Shaping a nanobody interface against DNA polymerase III subunit delta

A surface rich in proline, glycine and alanine poses a chemical problem: it offers few large side chains to grip, and burying its polar backbone costs hydrogen bonds to water. Much of this site on DNA polymerase III subunit delta, from Gammaproteobacteria, had that character. All structures and changes in binding described here came from computation, not experiment.

Target sequence: MSDQAAGLRAWQRQRESWPLLVLGEPRRGALESLLSSLNERSGRRWAPVTLAEAPRAAPGHALLWVESRPVDATLDYRWLKRMAVDVGPLPTLLHLESAAISQARLDNLSVAARRFLGVELSQDPASWLMP

Starting nanobody, numbered sequentially along the chain: EVQLLESGGGEVQPGGSLRLSCAASGFTVSSDQMSWYRQAPGKQREWVSVILRSGNTWYAESVKGRFTISRDNAKNTLYLQMSSLRAEDTAVYYCVRYARDRGGGGAGHYAYWGQGTLVTVKP

Modelled complex:
């Protein structure tokens, strides 16, 4: 990280931050930790943007913060629908607030998102970057 | 190097038609998600349409039924066919390309924008 070539590549990544549409209401500290891990694993610097900022930032990827105890079963779908309406269907990475979230819930959301919104959901960053 | 060159803008009467083109180089248009955006004077940039790698297309409500996004892989070109044009469609139109992970190698640009082409629908 200290040699000149490594410094140039890091500088280029900082200048080329990739807008990431963040859906849901993540806790601040948790979002920062997630992004730090995602940046390392993807080799890219992600700059989070809100749905209000998204038309200007034109993100090509989204992340949905999946709450353990949503207010109701439609919460996640409503976020995805707002995205699809405002900036189009983007490949969306699911970040689960808890490992206890059921796979059946995620599968049902994925089917509905694909069928009705054209949104591809992934739990794996590699699949998400290569939709 | 990825490059996007828009063309086909101009002045039209209400109800008229135009086809915008986005000639691409440095990537294959069928391999990436591509979008059209527009920006009217003094307004926020607005998403118009997207074509996914799968070929599926989606449109903003304001243009649905009037605009068609498509691509021609032989010409490596993205299109936006606009019909039934209205005064509120007046804007600079941009094509946008999003890189896939493997093409980026960790250091590539996330999104590329063309320079834009102006569409003016006369009042």
């Amino acid at each position: 990280m200290s040699d000149q070539a490594a410094g140039l590549r890091a500088w280029q990544r900082q200048r080329e931050s990739w807008p990431l549409l963040v859906l849901g209401e993540p806790r601040r500290g948790a979002l920062e930790s997630l992004l730090s891990s995602l940046n390392e694993r993807s080799g890219r610097r992600w700059a989070p943007v809100t749905l209000a900022e998204a038309p200007r930032a034109a993100p090509g990827h989204a992340l949905l913060w999946v709450e353990s105890r949503p207010v109701d079963a439609t919460l996640d779908y409503r976020w995805l629908k707002r995205m699809a309406v405002d900036v189009g269907p983007l490949p969306t990475l699911l970040h689960l607030e808890s490992a206890a979230i059921s796979q059946a819930r995620l599968d049902n959301l994925s089917v509905a998102a694909r069928r009705f919104l054209g949104v591809e959901l992934s739990q794996d960053p590699a699949s998400w970057l290569m939709p | 190097e990825v490059q996007l060159l828009e063309s086909g803008g101009g002045e039209v009467q209400p109800g008229g038609s135009l086809r915008l083109s986005c000639a691409a180089s440095g990537f294959t248009v069928s391999s990436d998600q591509m979008s059209w955006y527009r920006q009217a004077p003094g307004k926020q940039r607005e998403w118009v349409s997207v074509i996914l790698r799968s070929g599926n297309t989606w449109y903003a409500e304001s243009v649905k039924g009037r605009f068609t996004i498509s691509r021609d892989n032989a010409k490596n070109t993205l299109y936006l066919q606009m019909s039934s044009l209205r005064a509120e469609d007046t804007a600079v139109y941009y094509c946008v390309r999003y890189a896939r992970d493997r093409g980026g190698g960790g250091a590539g640009h996330y999104a590329y924008w063309g320079q834009g082409t102006l569409v003016t629908v006369k009042p």

At the start, the binder's framework residues Y37 and W113 lay against target A58, and its W47 against target V87 and G88. In CDR2, W58 covered target P89, L117 and G118, while CDR3 reached toward target W18 and G60. Each mutant was made from, and compared with, the best design so far, called the reference.

In this binder, G106E/Y110L was predicted to reduce binding. In CDR3, G106 had only grazed target G43 and R44, whereas Y110 had nestled among target W18, P19, W46, G60 and H61, hydrogen-bonding to the last two. The mutant could not be placed reliably, and the effects of its two edits could not be separated.

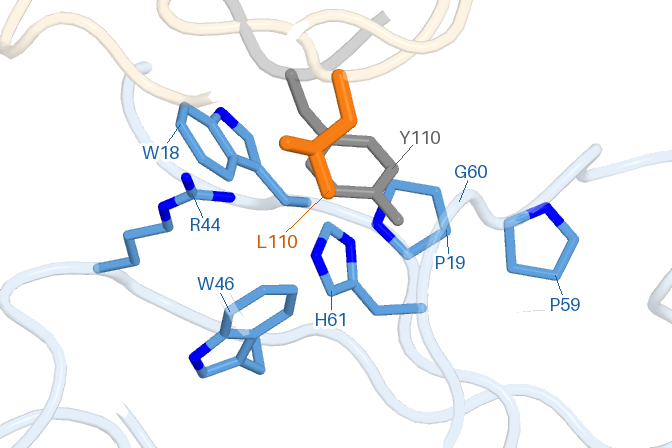
Y110L, with the old side chain gray, the new one orange and target residues, including W18, P19 and H61, blue. Here and below, any dashes link polar atoms that lie close in one sampled model; the text goes by what most predictions agree on, which may be fewer bonds.

The predicted change in binding for Y110V alone was a decrease, again without a dependable bound structure. Valine is short and has no polar group, so it probably could replace neither the ring's packing nor its hydroxyl.

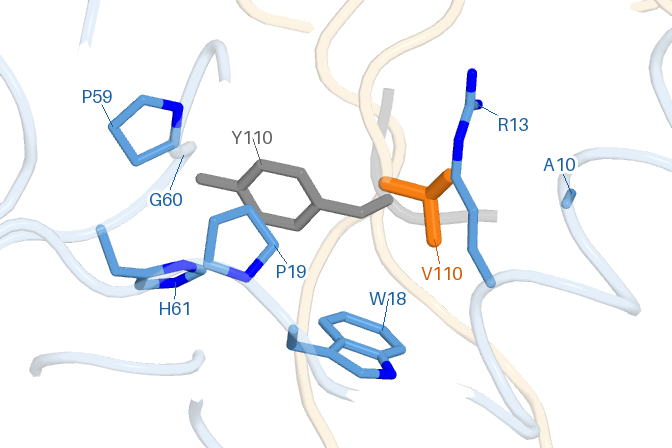
Y110V beside target W18, P19, G60 and H61.

One would expect the L52R/Y98N mutant to bind more tightly than the reference. In CDR2, leucine had merely brushed target P89 and G118, but arginine hydrogen-bonded to the backbone of both. In CDR3, tyrosine had rested on target P59 and G60; asparagine kept the G60 contact and bonded to the backbone of target A58. These gains apparently outweighed two lost hydrogen bonds, from binder R45 and Y110 to the target backbone at R56 and G60, respectively. Both edits were carried forward.

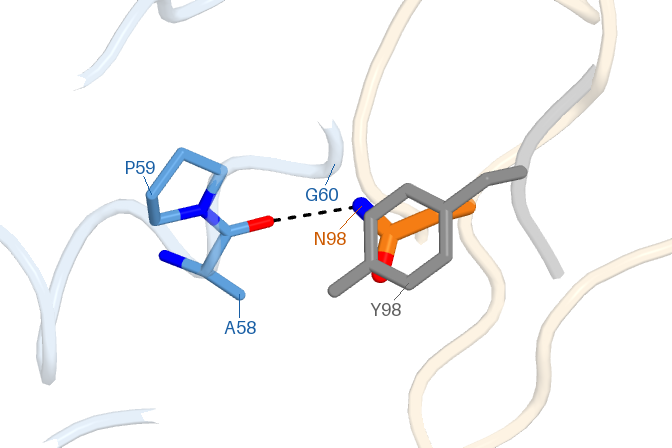
Y98N beside target A58, P59 and G60.

In this new reference, R53G/W58L was predicted to reduce binding sharply. The edits removed a hydrogen bond from CDR2 residue R53 to the backbone of target P131, along with the broad ring over target P89, L117 and G118. No trustworthy pose emerged, and either loss could have been responsible.

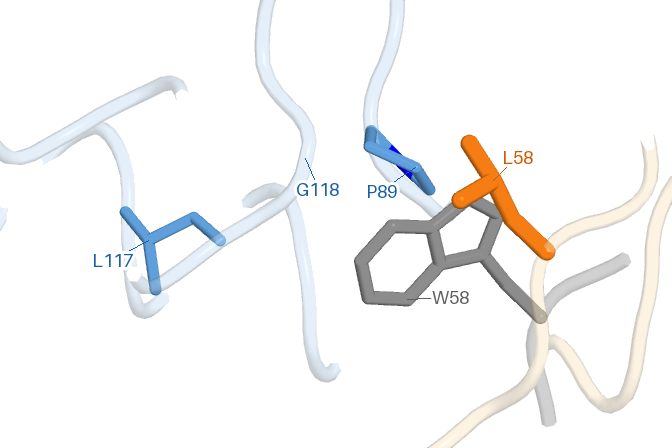
W58L beside target P89, L117 and G118.

For N98D, the computed change in binding was a decrease. The hydrogen bond to target A58 disappeared, leaving only faint contact there and at G60. Aspartate matches asparagine in size but lacks its amide NH2, which suggested that the target backbone needed a donor here.

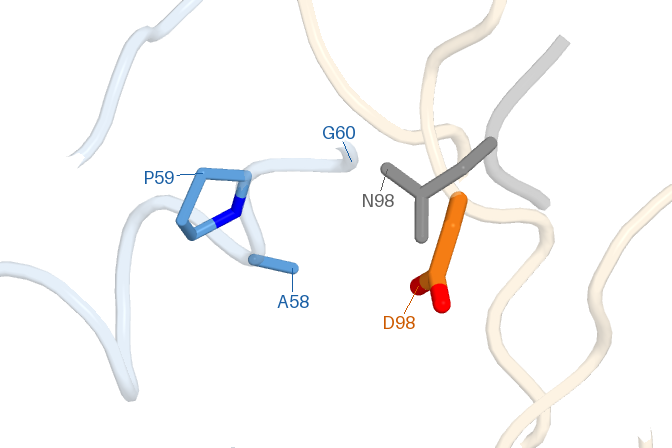
N98D near target A58, P59 and G60.

The N98S mutant was expected to bind more weakly than the reference. Serine can donate a hydrogen bond, yet it scarcely reached target A58 and G60. Length probably mattered as well as chemistry, and N98 stayed.

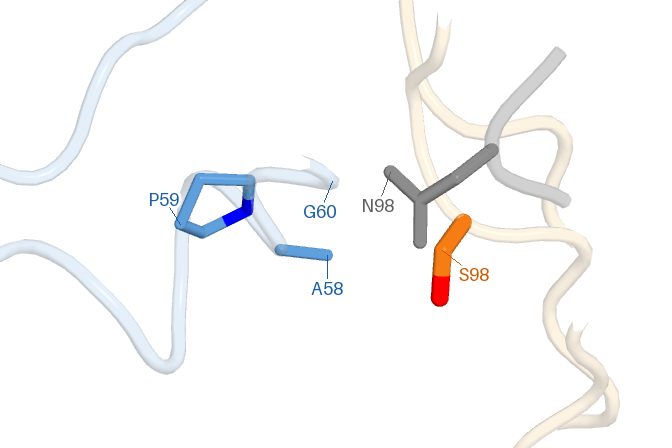
N98S near target A58, P59 and G60.

In this binder, A111M greatly reduced predicted binding. The CDR3 alanine had sat against target A58, and methionine gave no reliable complex. A long side chain may not have fitted so near the target.

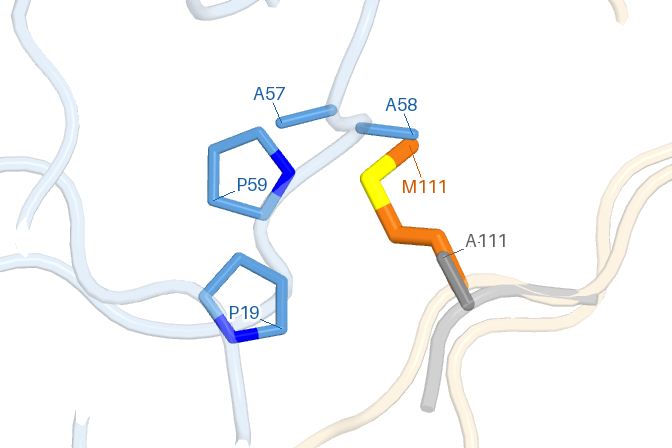
A111M laid onto the earlier design's pose, with target P19, A57, A58 and P59.

The modelled change in binding for W58M/G106R was a large decrease, with no convincing pose. Binder G106 had made no lasting contact, while W58 had covered target P89, L117 and G118. Losing the ring was a plausible cause, although replacing glycine can also disturb a loop's shape.

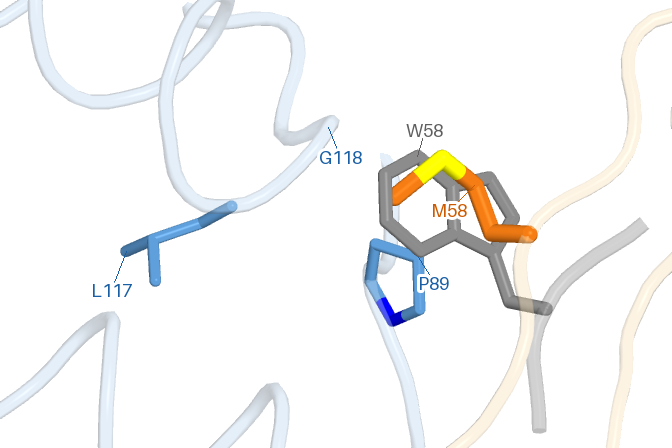
W58M with target P89, L117 and G118.

One would expect the Q33R mutant to bind far more tightly than the reference. This CDR1 glutamine had only skimmed target L90, whereas arginine hydrogen-bonded to the backbone of target P89. A backbone carbonyl accepts hydrogen bonds whatever side chain accompanies it, and arginine's longer reach probably brought a donor within range. The edit was kept.

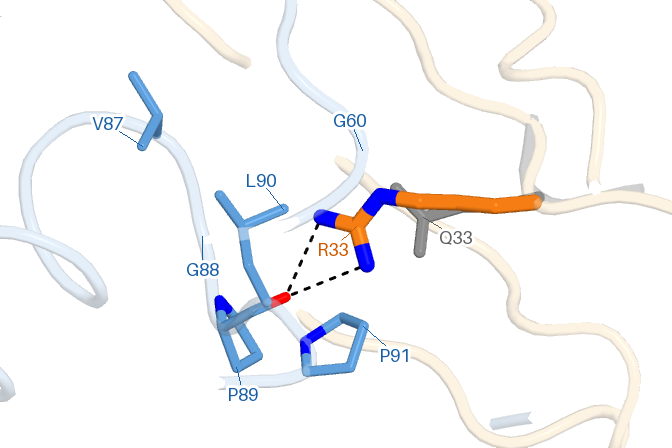
Q33R with target G88, P89, L90 and P91.

In that background, W58F/A111P was predicted to boost binding. Phenylalanine gave up target L117 but kept a flat ring against P89 and G118. Binder A111 by then hardly met target A57 and A58, whereas proline fitted against P19 and A58 and may also have stiffened CDR3. Nearby, binder R102 gained contact with target W18, and Y110 exchanged target E16 for P19. Both edits entered the reference, their separate contributions unknown.

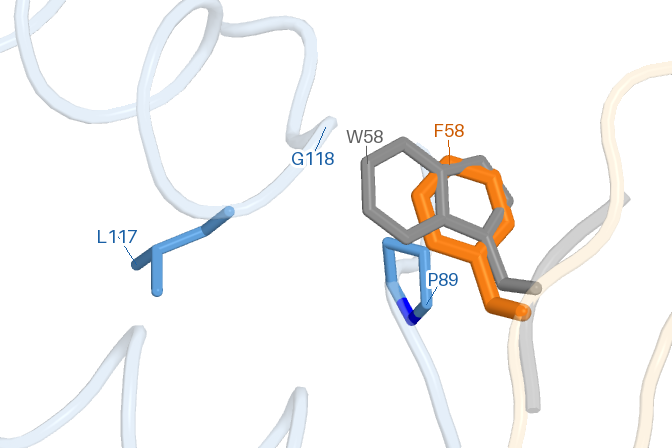
W58F against target P89, L117 and G118.

For D101L/R102Q, the predicted change in binding was a steep decrease, and the mutant had no credible placement. In CDR3, D101 had lightly touched target W18 and R44, while R102 had lain along target E16 and W18, forming a salt bridge with E16. Neutral glutamine cannot preserve that charge pair, though the leucine may also have done harm.

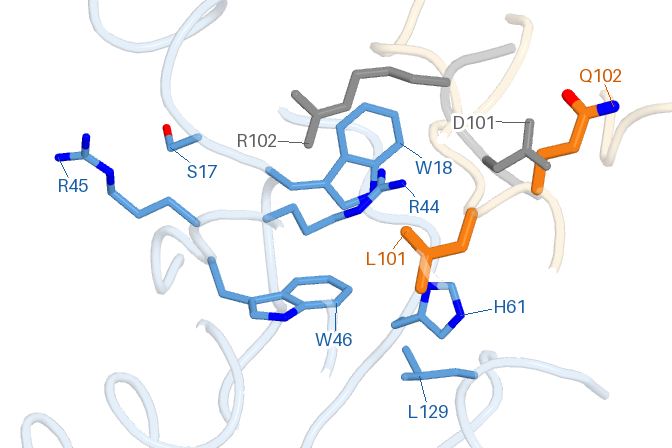
D101L/R102Q near target S17, W18 and R44.

The Y110F mutant was expected to bind far more weakly than the reference, and its pose was uncertain. Only a hydroxyl had been removed. In this reference, Y110 leaned on target W18 and P19 without an evident hydrogen bond, so the contacts did not explain the loss.

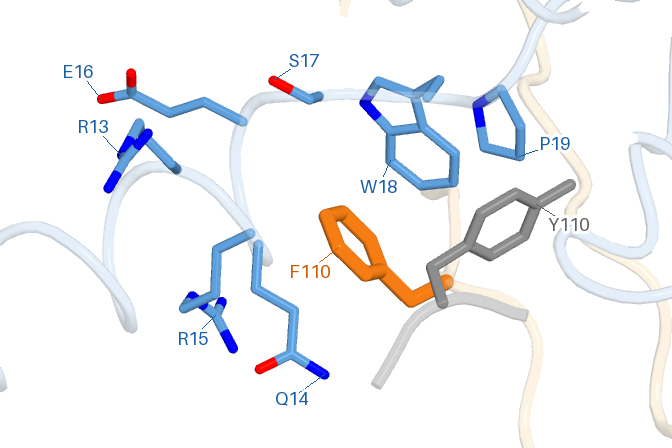
Y110F beside the target stretch from R13 to P19.

In this binder, Y110L/P111Y was predicted to weaken binding severely. The original pair had together covered target W18, P19 and A58, and the mutant could not be positioned with confidence. Bulk at binder position 111 may have hurt, as with methionine, but losing Y110 could have sufficed.

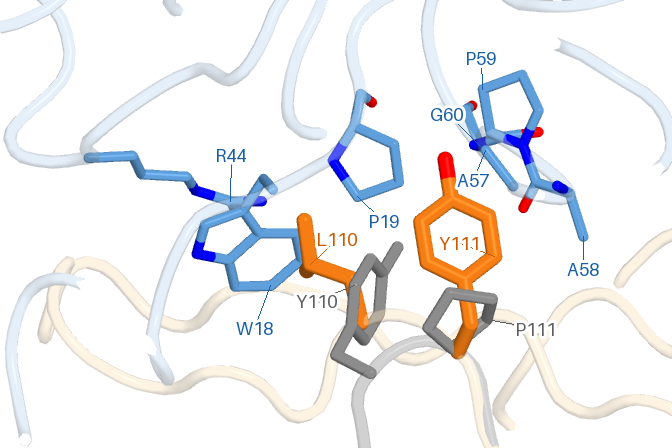
Y110L/P111Y laid onto the earlier design's pose, with target W18, P19 and A58.

The computed effect of R33F/G108D on binding was a large decrease, with no dependable pose. Phenylalanine could not supply arginine's hydrogen bond to target P89. Aspartate also added charge where CDR3 had just grazed target R15, so the cause remained ambiguous.

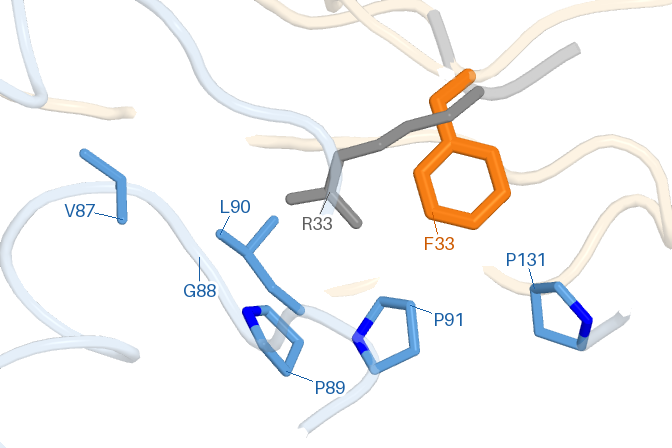
R33F near target G88, P89 and L90.

One would expect the R33L/A99I mutant to bind much more weakly than the reference. Leucine lost the bond to target P89 and only brushed G60 and P91. In CDR3, isoleucine replaced alanine's faint touch on target W18 with packing against G60 and H61. Binder R52 gained a bond to the backbone of target P89, but N98 and R102 lost their packing on target G60 and W18, respectively. The new contacts apparently did not repay the losses.

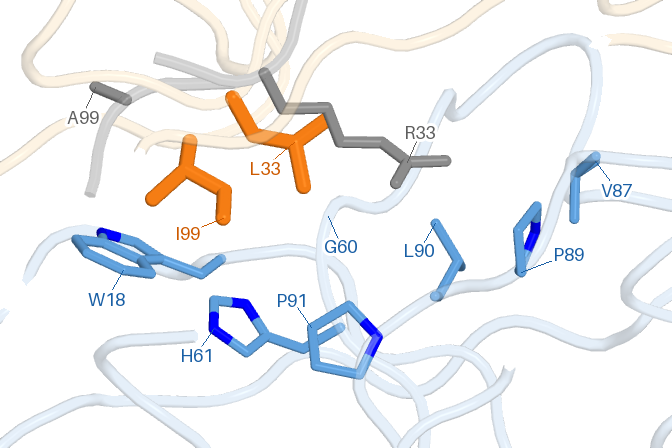
R33L/A99I with target W18, G60, H61 and P89.

In this binder, R52Y/N98D greatly reduced predicted binding and left no reliable complex. R52 and N98 had bonded to the target backbone at G118 and A58. N98D had already been unfavorable alone, and replacing the arginine probably compounded it.

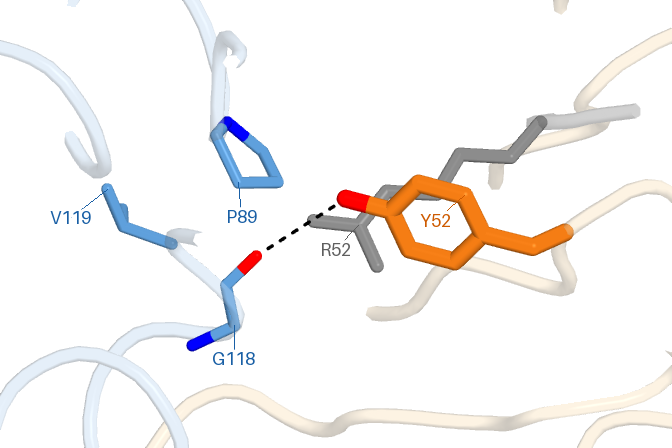
R52Y near target P89, G118 and V119.

For R52L/R100F, the modelled change in binding was a large decrease. Leucine lost the bond to target G118 and found no stable partner. In CDR3, the backbone of R100 had bonded to target R44; phenylalanine instead lay against target W18, W46 and H61. The binder shifted, and its R102 left target W18, so the new aromatic packing may have come at the expense of the wider fit.

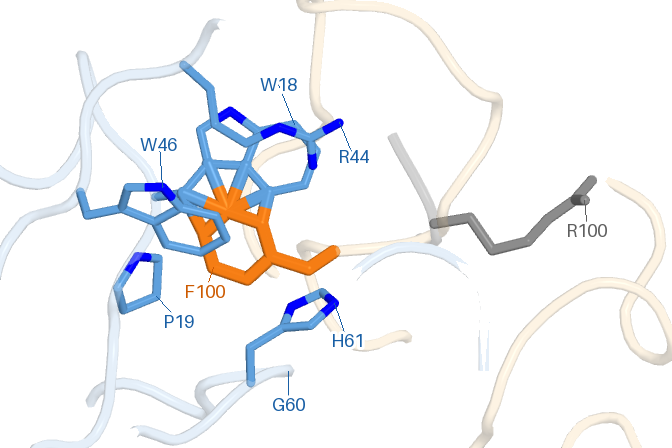
R100F with target W18, R44, W46 and H61, the old binder laid onto the new pose.

The Y110D mutant was expected to bind far more weakly than the reference. Aspartate made no steady contact, plausibly because a small, charged group suited the nonpolar faces of target W18 and P19 poorly. The pose moved, bringing binder W47 onto target P89 and A99 onto target P19, but binder N98, R100 and R102 all lost contacts.

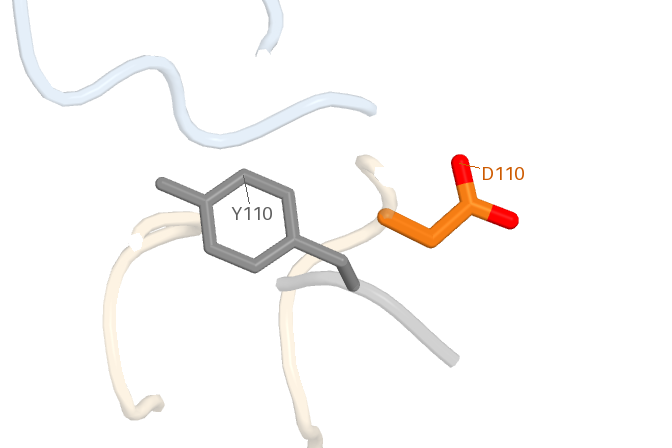
Y110D, the old binder laid onto the new pose, with no target residue close enough to draw.

The best design overall carried Q33R/L52R/W58F/Y98N/A111P. It was predicted to bind far better than the start, with a confidently modelled interface.

Final sequence: EVQLLESGGGEVQPGGSLRLSCAASGFTVSSDRMSWYRQAPGKQREWVSVIRRSGNTFYAESVKGRFTISRDNAKNTLYLQMSSLRAEDTAVYYCVRNARDRGGGGAGHYPYWGQGTLVTVKP

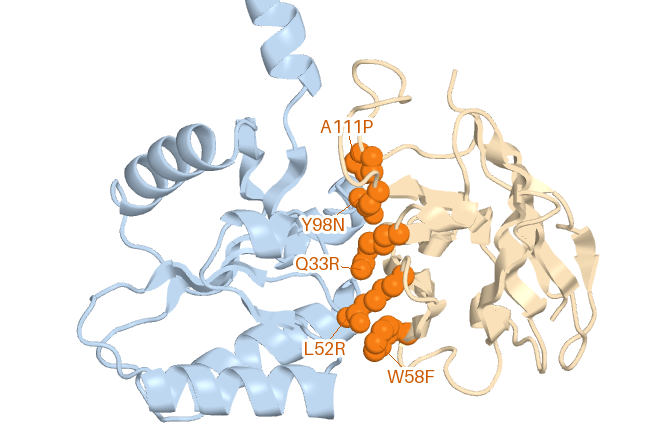
The final complex, with the target pale blue, the binder pale orange and side chains that differ from the start as orange spheres.

Above all, the predictions favored hydrogen-bond donors able to reach the target's backbone: binder arginines at 33, 52 and 53 for target P89, G118 and P131, and asparagine at 98 for target A58. Single edits supported positions 33 and 98 most directly. Around these bonds, they favored tyrosine specifically at binder position 110, against target W18 and P19, a compact residue at 111 and, on evidence from paired edits, an aromatic ring at 58. Binder R102 paired with target E16, while Y37, W47 and W113 supplied framework packing that was never varied. The predictions argued against replacing Y110, even with phenylalanine, placing an acidic or shorter side chain at 98, adding bulk at 111, or trading the backbone-binding arginines for hydrophobic residues.